The target is an acyltransferase from Bacilli, with the sequence: MKKIIFLLKERNPRLSNKKRADMYRKKLGRMGGDCEVFMKVSFGSEPYLIELGDNVRITYGVKFITHDGGIFVLRNLGLAKNKAVYGKIKIGNNTFIGNDAIILPGVTIGDNCIIGAGSVVTRSIPSNSVAAGVPAKVLRSIQEYLENNEPLMHETLKMTAIEKKDYLLKNGDNKFIKK

The starting antibody Fv, with heavy chain (HC) and light chain (LC) each numbered sequentially, is: VH: QVQLQESGPGLVAPSQSLSITCTVSGFSLKSSVINWVRQPPGKGLEWLGMIWLNGKTYYNSALKSRLSISKDNSKSQVFLKMNSLHTDDTARYYCAREWSFGLGYWGQGTTVTVSS VL: DIVLTQSPASLSASVGETVTITCRASGNLLNLLAWYQQKQGKSPQLLVYYASNLADGVPSRFSGSGSGTQYSLKINSLQPDDFGSYYCQHNIEKLTFGGGTKLEIK

Predicted complex (target, then binder):
Amino acid sequence: MKKIIFLLKERNPRLSNKKRADMYRKKLGRMGGDCEVFMKVSFGSEPYLIELGDNVRITYGVKFITHDGGIFVLRNLGLAKNKAVYGKIKIGNNTFIGNDAIILPGVTIGDNCIIGAGSVVTRSIPSNSVAAGVPAKVLRSIQEYLENNEPLMHETLKMTAIEKKDYLLKNGDNKFIKK
Amino acid sequence: QVQLQESGPGLVAPSQSLSITCTVSGFSLKSSVINWVRQPPGKGLEWLGMIWLNGKTYYNSALKSRLSISKDNSKSQVFLKMNSLHTDDTARYYCAREWSFGLGYWGQGTTVTVSS
Amino acid sequence: DIVLTQSPASLSASVGETVTITCRASGNLLNLLAWYQQKQGKSPQLLVYYASNLADGVPSRFSGSGSGTQYSLKINSLQPDDFGSYYCQHNIEKLTFGGGTKLEIK
């Protein structure tokens, strides 16, 4: 009953991401202020082993894994009877975790980090890093990220939808990301 | 061309204050982290502190009470101030631009001698 | 505070030899380790950043390696211009330099 009510509230598409984060605050080991948790985030079976700093944004489908499920193989071989392996996960302040990223046990991600969508973070990531991939690697610093993106920035966040459309359609291709 | 140039007083009496200016060109100071490093004669490198993109400063714990770092982005200048000088503060003082997790660009340094 | 210990403190070698300088940290550096060369009377120059990436213009006979708490700088086929002092540096929270290694011609 209590678990079903929690799940229905958590999955409400009208629930703000900040309010969704607050629903997890008592379940996690620590959660700072101004955090956001998107839908379909899993904190796993040991959420009390997870600590989030201030202003952490955890986007859609991110999964935290706090124990090593592979120990199952050793248990079946008789080499780890009744044993398990765990790892704490720590996320620093002002850090963004992209859609569908997977964070493994024992990982610490520092302050001011950007973790790319779909990444599998198998090692700790130092502060001020942009990291992505499977396994995730540090690609560049936040300084480099700013310098690379600054020429492409548009001052659109206070615009109406009509203003934004008219503005963006007047820009040449060199003002947009190219892959 | 990325350049950093330190300008300081040369000779300073003990107990006085040191002010050094780092003037930069060839890059945007507002998107850069600038570090201060000194080297006493015949000795190794000692980090003093840094000023980050947003103006936040970090200092060597042993020197923090005497140090102040600031900048003026519009003038492309970073400032180091150190109070209560000792003869042990005699050193060559460098500013350096942090890039890719290393100090990739250094000034020539300016020598400061603290003596009566 | 993470302390860096460089070894050796000084090293004599001949032109053409291969040398290795080590840097040991008191805690995990997460590959945030850089190597610098300083020739007498000159500013330090970045050789290696993020443990193993060569800085622009650095000859390929230089290489950095290591992880965690143990890092090395290797110089293959020493040239006359390679003599001077070498420093490691970490960037975990605050910057710290190692004590330096002086490389002299034998």

Every structure and outcome here is a computed prediction, and no binding has been measured.

## Trial 1

HC Val33 and Leu53 both rest against target Gln143. What does HC V33T/L53V do?

Prediction: The variant underperforms the starting design in silico, and it cannot be placed reliably on the target. Making one side chain polar and shortening the other may erode the nonpolar surface around Gln143, though their effects cannot be separated.

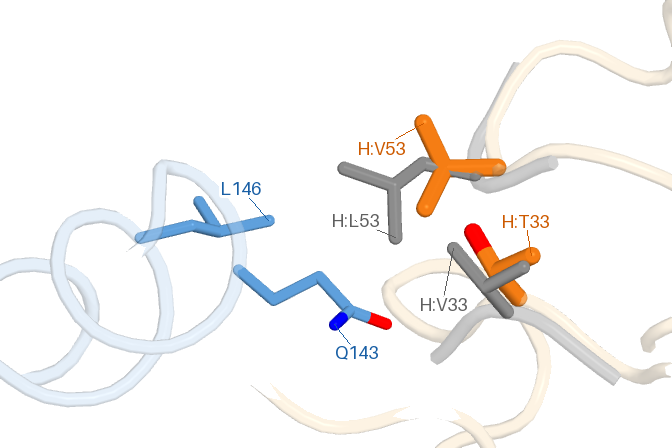
HC V33T/L53V overlaid on the earlier pose near target Gln143 and Leu146, with old side chains gray, new ones orange and target residues blue. Throughout, dashed lines are the polar contacts of just the one model drawn; the text counts only contacts that most of the models share.

## Trial 2

LC Leu30 touches target Pro126, and LC Tyr50 touches target Val138. How does LC L30I/Y50N compare?

Prediction: It is expected to be a weaker binder. Its placement is uncertain, but isoleucine's different branching could fit the proline less well, or the small, polar asparagine could leave the valine uncovered.

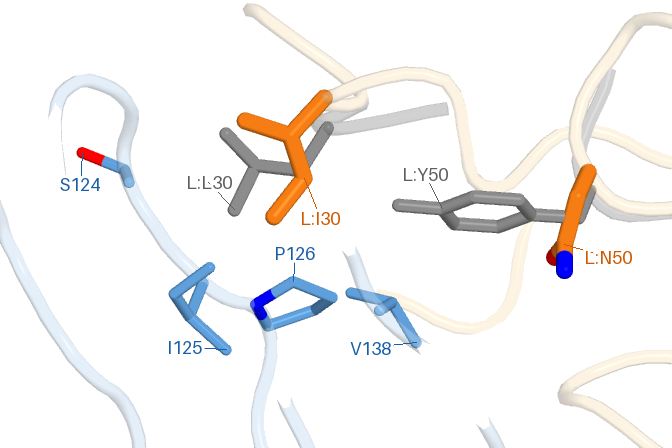
LC L30I/Y50N overlaid on the earlier pose, with target Pro126 and Val138.

## Trial 3

What if HC V33H alone replaces the valine that meets target Gln143?

Prediction: The mutation is predicted to be harmful, and no dependable binding geometry emerges. Histidine is larger and more polar than valine, and either property could suit this spot poorly.

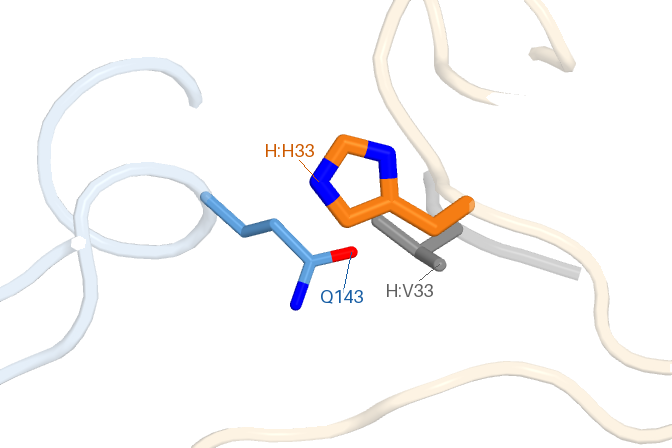
HC V33H overlaid on the earlier pose beside target Gln143.

## Trial 4

HC Arg97 forms a salt bridge with target Glu147, while LC Tyr50 lies against target Val138. What follows from HC R97Q/LC Y50I?

Prediction: The result is a poorer predicted binder whose contacts cannot be assigned with confidence. Neutral glutamine cannot form the salt bridge, and isoleucine lacks tyrosine's flat ring. Either change might be responsible.

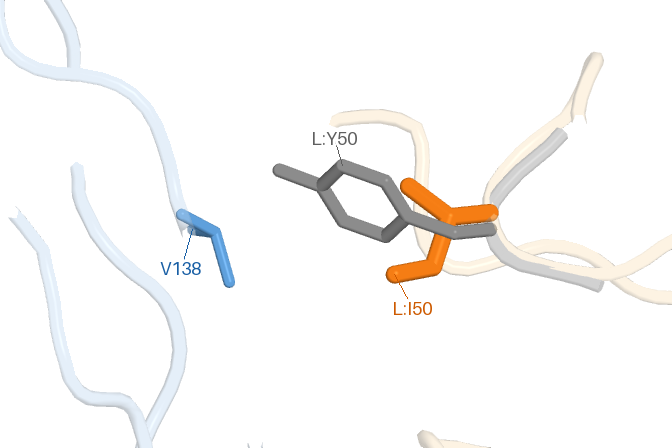
LC Y50I overlaid on the earlier pose beside target Val138.

## Trial 5

HC Phe101, in CDR-H3, sits on the target's strand residues Ser129, Val138 and Ser141. How does HC F101K fare?

Prediction: It underperforms in silico, so the starting design is still the incumbent. No clear pose is found. A flexible, charged lysine is probably a poor substitute for a ring lying across these uncharged residues.

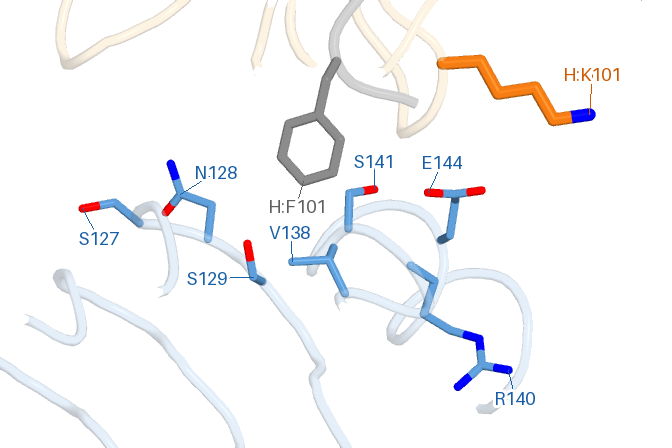
HC F101K overlaid on the earlier pose, with target Ser129, Val138 and Ser141.

## Trial 6

LC Ile92, in CDR-L3, makes no consistent contact with the target. What is the effect of LC I92N?

Prediction: The mutation is predicted to be helpful, and the variant becomes the incumbent. Asn92 has no regular partner on the target either. Elsewhere, HC Phe101 gains contact with target Arg140 and LC Leu30 with target Ser124, while HC Trp99 loses target Gln143 and LC Glu93 comes near the similarly charged target Asp111. These mixed shifts do not clearly explain the gain, which may come indirectly through loop shape.

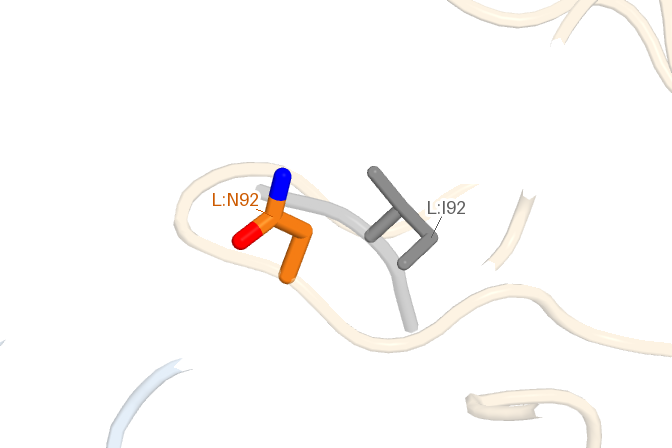
LC I92N, with no target residue near enough to be drawn.

## Trial 7

With HC Phe101 now touching target Ser129, Val138, Arg140 and Ser141, what does HC F101T do?

Prediction: The variant is expected to be a much weaker binder than the incumbent. It has no trustworthy pose, but threonine is probably too short to span the surface that the ring covers.

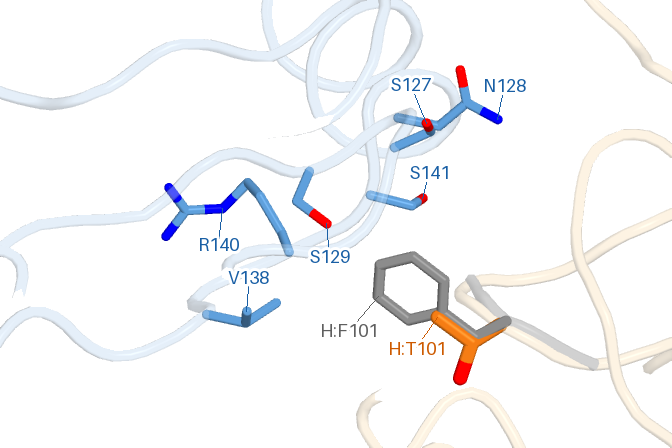
HC F101T overlaid on the earlier pose, with target Ser129, Val138, Arg140 and Ser141.

## Trial 8

HC Lys30 only grazes target Glu150, and LC Glu93 holds its negative charge near target Asp111. What comes of HC K30R/LC E93N?

Prediction: The pair outperforms the incumbent in silico, and both mutations are carried forward. HC Arg30 makes a salt bridge with target Glu150, and LC Asn93 hydrogen-bonds to target Asn128. A firmer charge pair, a new hydrogen bond and relief from repulsion could all contribute, and neither mutation is tested alone.

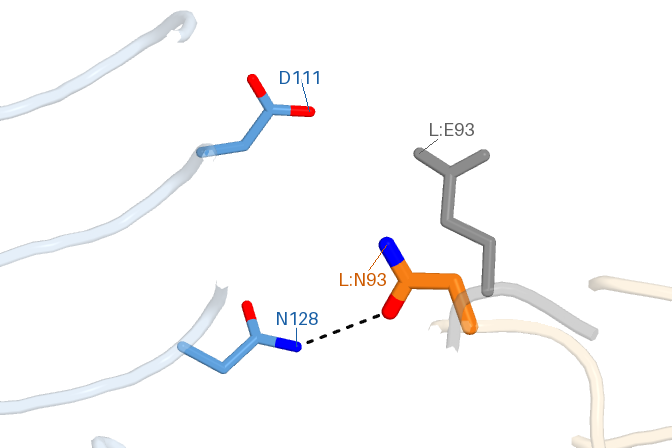
LC E93N with target Asp111 and Asn128.

## Trial 9

HC Ser31 touches Leu146 on the target's helix. What does HC S31V change?

Prediction: The mutation is predicted to be harmless but no real help, and it is not adopted. HC Val31 keeps the Leu146 contact and adds a backbone hydrogen bond to target Gln143. Meanwhile HC Val33 parts from Gln143 and HC Trp52 from target Asn128, so gains and losses may cancel.

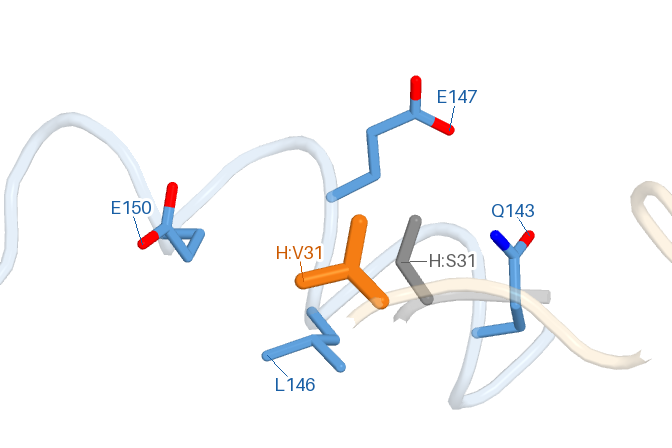
HC S31V with target Gln143, Leu146, Glu147 and Glu150.

## Trial 10

In the incumbent, HC Phe101 contacts target Val138, Arg140 and Ser141. How does HC F101M compare?

Prediction: This is a far poorer predicted binder, with no settled position on the target. Methionine is nonpolar and fairly large, which suggests that hydrophobicity alone is insufficient here and that a rigid, flat shape matters.

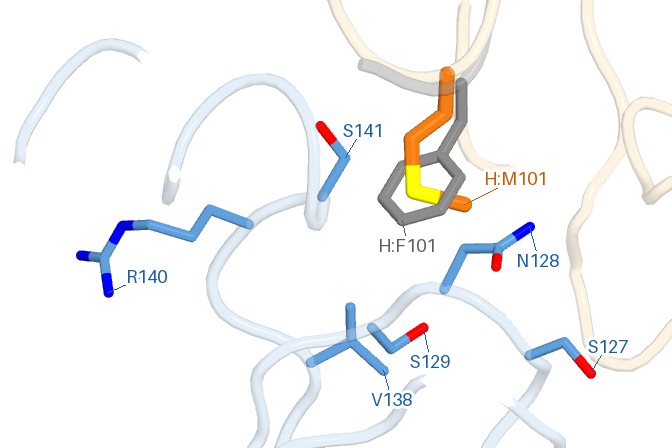
HC F101M overlaid on the earlier pose, with target Val138, Arg140 and Ser141.

## Trial 11

HC Phe101 covers that same patch, and LC Leu32 leans on target Pro126. What happens with HC F101L/LC L32I?

Prediction: The variant underperforms in silico by a wide margin, and its contacts are uncertain. Loss of the aromatic ring would fit the earlier results at HC position 101, although the LC mutation may share the blame.

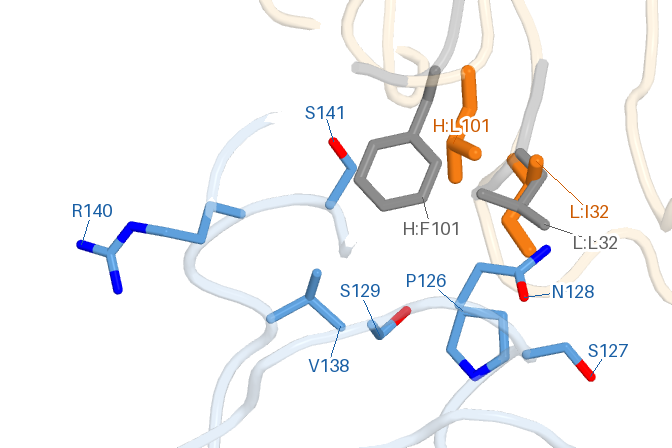
HC F101L/LC L32I overlaid on the earlier pose, with target Pro126, Val138, Arg140 and Ser141.

## Trial 12

What if HC F101W replaces the phenylalanine lying over target Val138, Arg140 and Ser141?

Prediction: The variant is expected to be a stronger binder and takes over as incumbent. HC Trp101 contacts target Ser129, Val138 and Ser141. Unlike lysine, threonine, methionine and leucine, tryptophan retains an aromatic face, and its broader ring system probably covers these strands more fully.

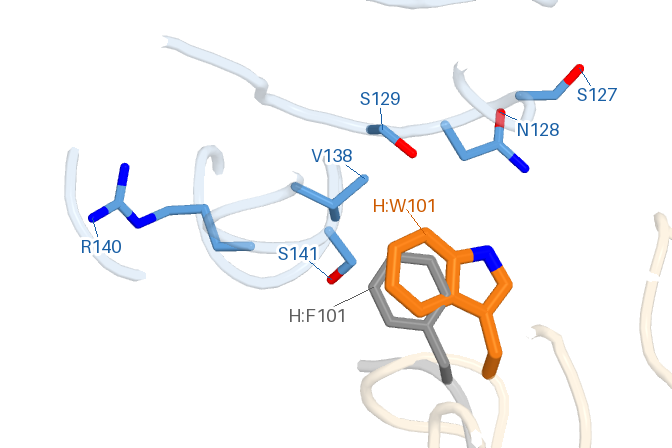
HC F101W with target Ser129, Val138, Arg140 and Ser141.

## Trial 13

HC Leu53 nestles against target Gln143 and Leu146. What is the effect of HC L53F?

Prediction: The mutation is predicted to be harmful. HC Phe53 keeps only the Leu146 contact, and the salt bridge from HC Arg30 to target Glu150 disappears. The bulkier ring may shift how the heavy chain sits along the helix.

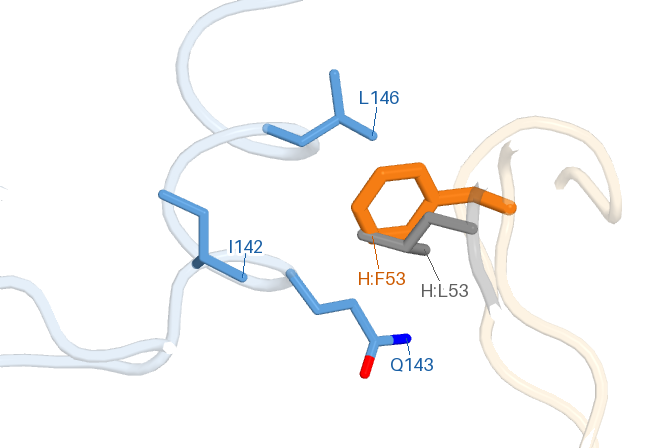
HC L53F with target Ile142, Gln143 and Leu146.

## Trial 14

LC Tyr50 lies against target Val138. How does LC Y50W fare?

Prediction: It yields a poorer predicted binder. LC Trp50 still touches Val138, so the contacts do not explain the decline. The larger ring may simply be harder to accommodate.

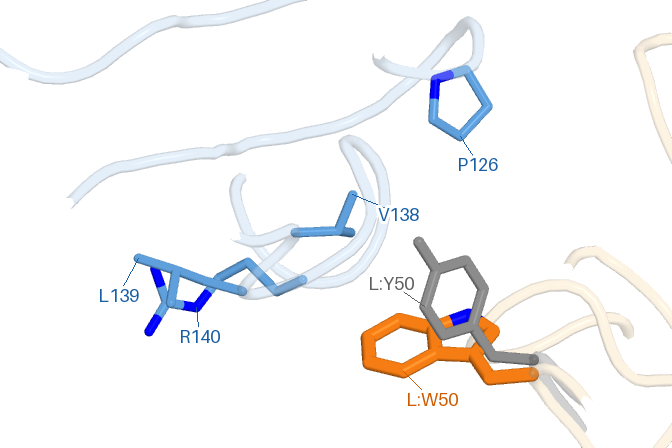
LC Y50W with target Pro126, Val138, Leu139 and Arg140.

## Trial 15

HC Ser31 touches target Leu146, and in the incumbent HC Trp99 lies along target Gln143, Glu144 and Glu147. What does HC S31V/W99R do?

Prediction: The variant outperforms the incumbent in silico and replaces it. HC Val31 makes a backbone hydrogen bond to target Gln143 and touches target Leu146, Glu147 and Glu150. HC Arg99 contacts target Glu144 and forms a salt bridge with Glu147, while HC Val33 loses Gln143. Since S31V alone is neutral in an earlier background, a positive charge facing this acidic helix plausibly helps, but the two mutations may act together.

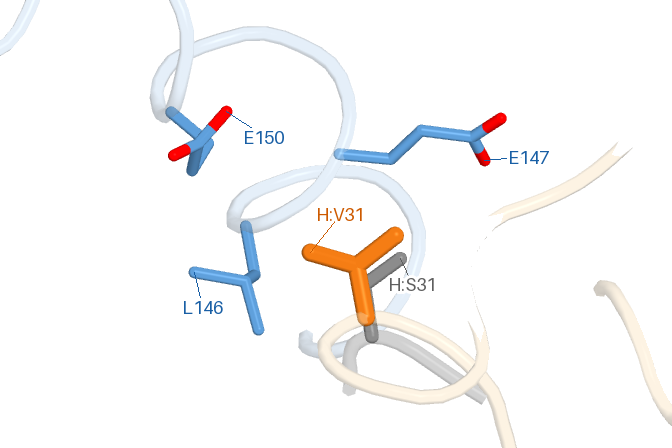
HC S31V with target Leu146, Glu147 and Glu150.

## Trial 16

HC Arg97 pairs with target Glu147, and LC Tyr50 meets target Val138. What follows from HC R97K/LC Y50Q?

Prediction: The variant performs about as well as the incumbent in silico, and the incumbent stays. HC Lys97 has no lasting target contact, LC Gln50 only brushes Val138, and HC Arg99 also loses its salt bridge with Glu147. The contacts do not explain why this costs so little, which cautions against treating either bridge as essential.

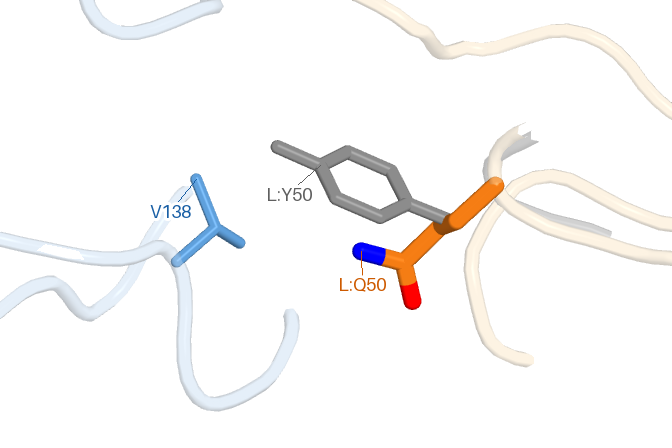
LC Y50Q with target Val138.

## Trial 17

HC Glu98 makes only glancing contact with target Gln143. How does HC E98D compare?

Prediction: A weaker binder is expected. HC Asp98 still just reaches Gln143. HC Val33 regains that residue and HC Arg99 adds a backbone hydrogen bond to target Ser141, but HC Val31 loses both its hydrogen bond to Gln143 and its contact with target Glu147. The shorter side chain may act indirectly by rearranging neighboring loops.

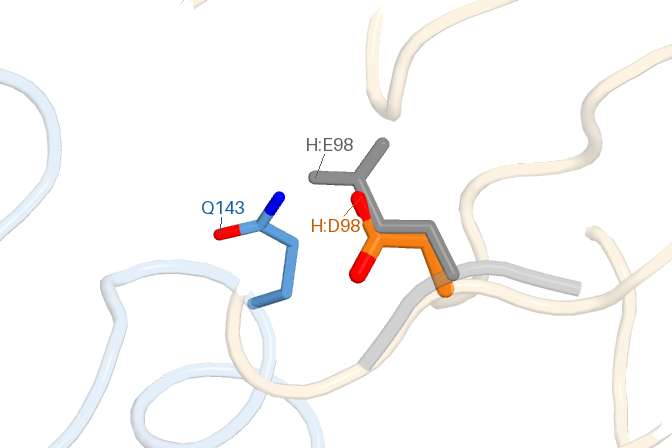
HC E98D with target Gln143.

## The resulting design

The best design comes from trial 15 and carries HC K30R/S31V/W99R/F101W and LC I92N/E93N. It is a far better predicted binder than the start, with a confidently modelled interface.

Its sequence is: VH: QVQLQESGPGLVAPSQSLSITCTVSGFSLRVSVINWVRQPPGKGLEWLGMIWLNGKTYYNSALKSRLSISKDNSKSQVFLKMNSLHTDDTARYYCARERSWGLGYWGQGTTVTVSS VL: DIVLTQSPASLSASVGETVTITCRASGNLLNLLAWYQQKQGKSPQLLVYYASNLADGVPSRFSGSGSGTQYSLKINSLQPDDFGSYYCQHNNNKLTFGGGTKLEIK

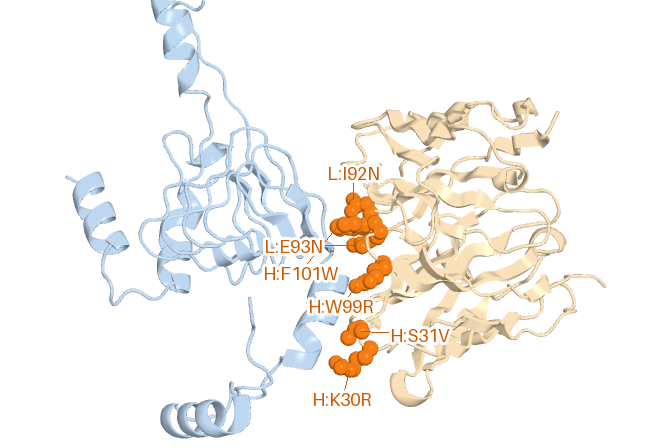
The whole final complex, with the target pale blue, the binder pale orange and side chains that differ from the start as orange spheres.

## What does this target want from a binder?

The predictions most clearly favor a large aromatic side chain at HC 101, tryptophan over phenylalanine, lying across target Ser129, Val138, Arg140 and Ser141.

Along the target's acidic helix, the favored design places HC Arg30 against Glu150, HC Arg97 and Arg99 against Glu147, and a hydrogen-bonding HC Ser100 at Glu144, although the Glu147 bridges appear dispensable in one variant. Modest nonpolar side chains, HC Val31 and Leu53, cover target Leu146, and HC Trp52 meets target Asn128 and Ile142.

On the light chain, the favored design keeps Leu30 and Leu32 against target Pro126 and Tyr50 against target Val138. It has neutral, polar asparagines at LC 92 and 93, the latter hydrogen-bonded to target Asn128.

The predictions argue against a nonaromatic residue at HC 101, histidine at HC 33, phenylalanine at HC 53, aspartate at HC 98 and tryptophan at LC 50. With less certainty, they also discourage a negative charge beside target Asp111.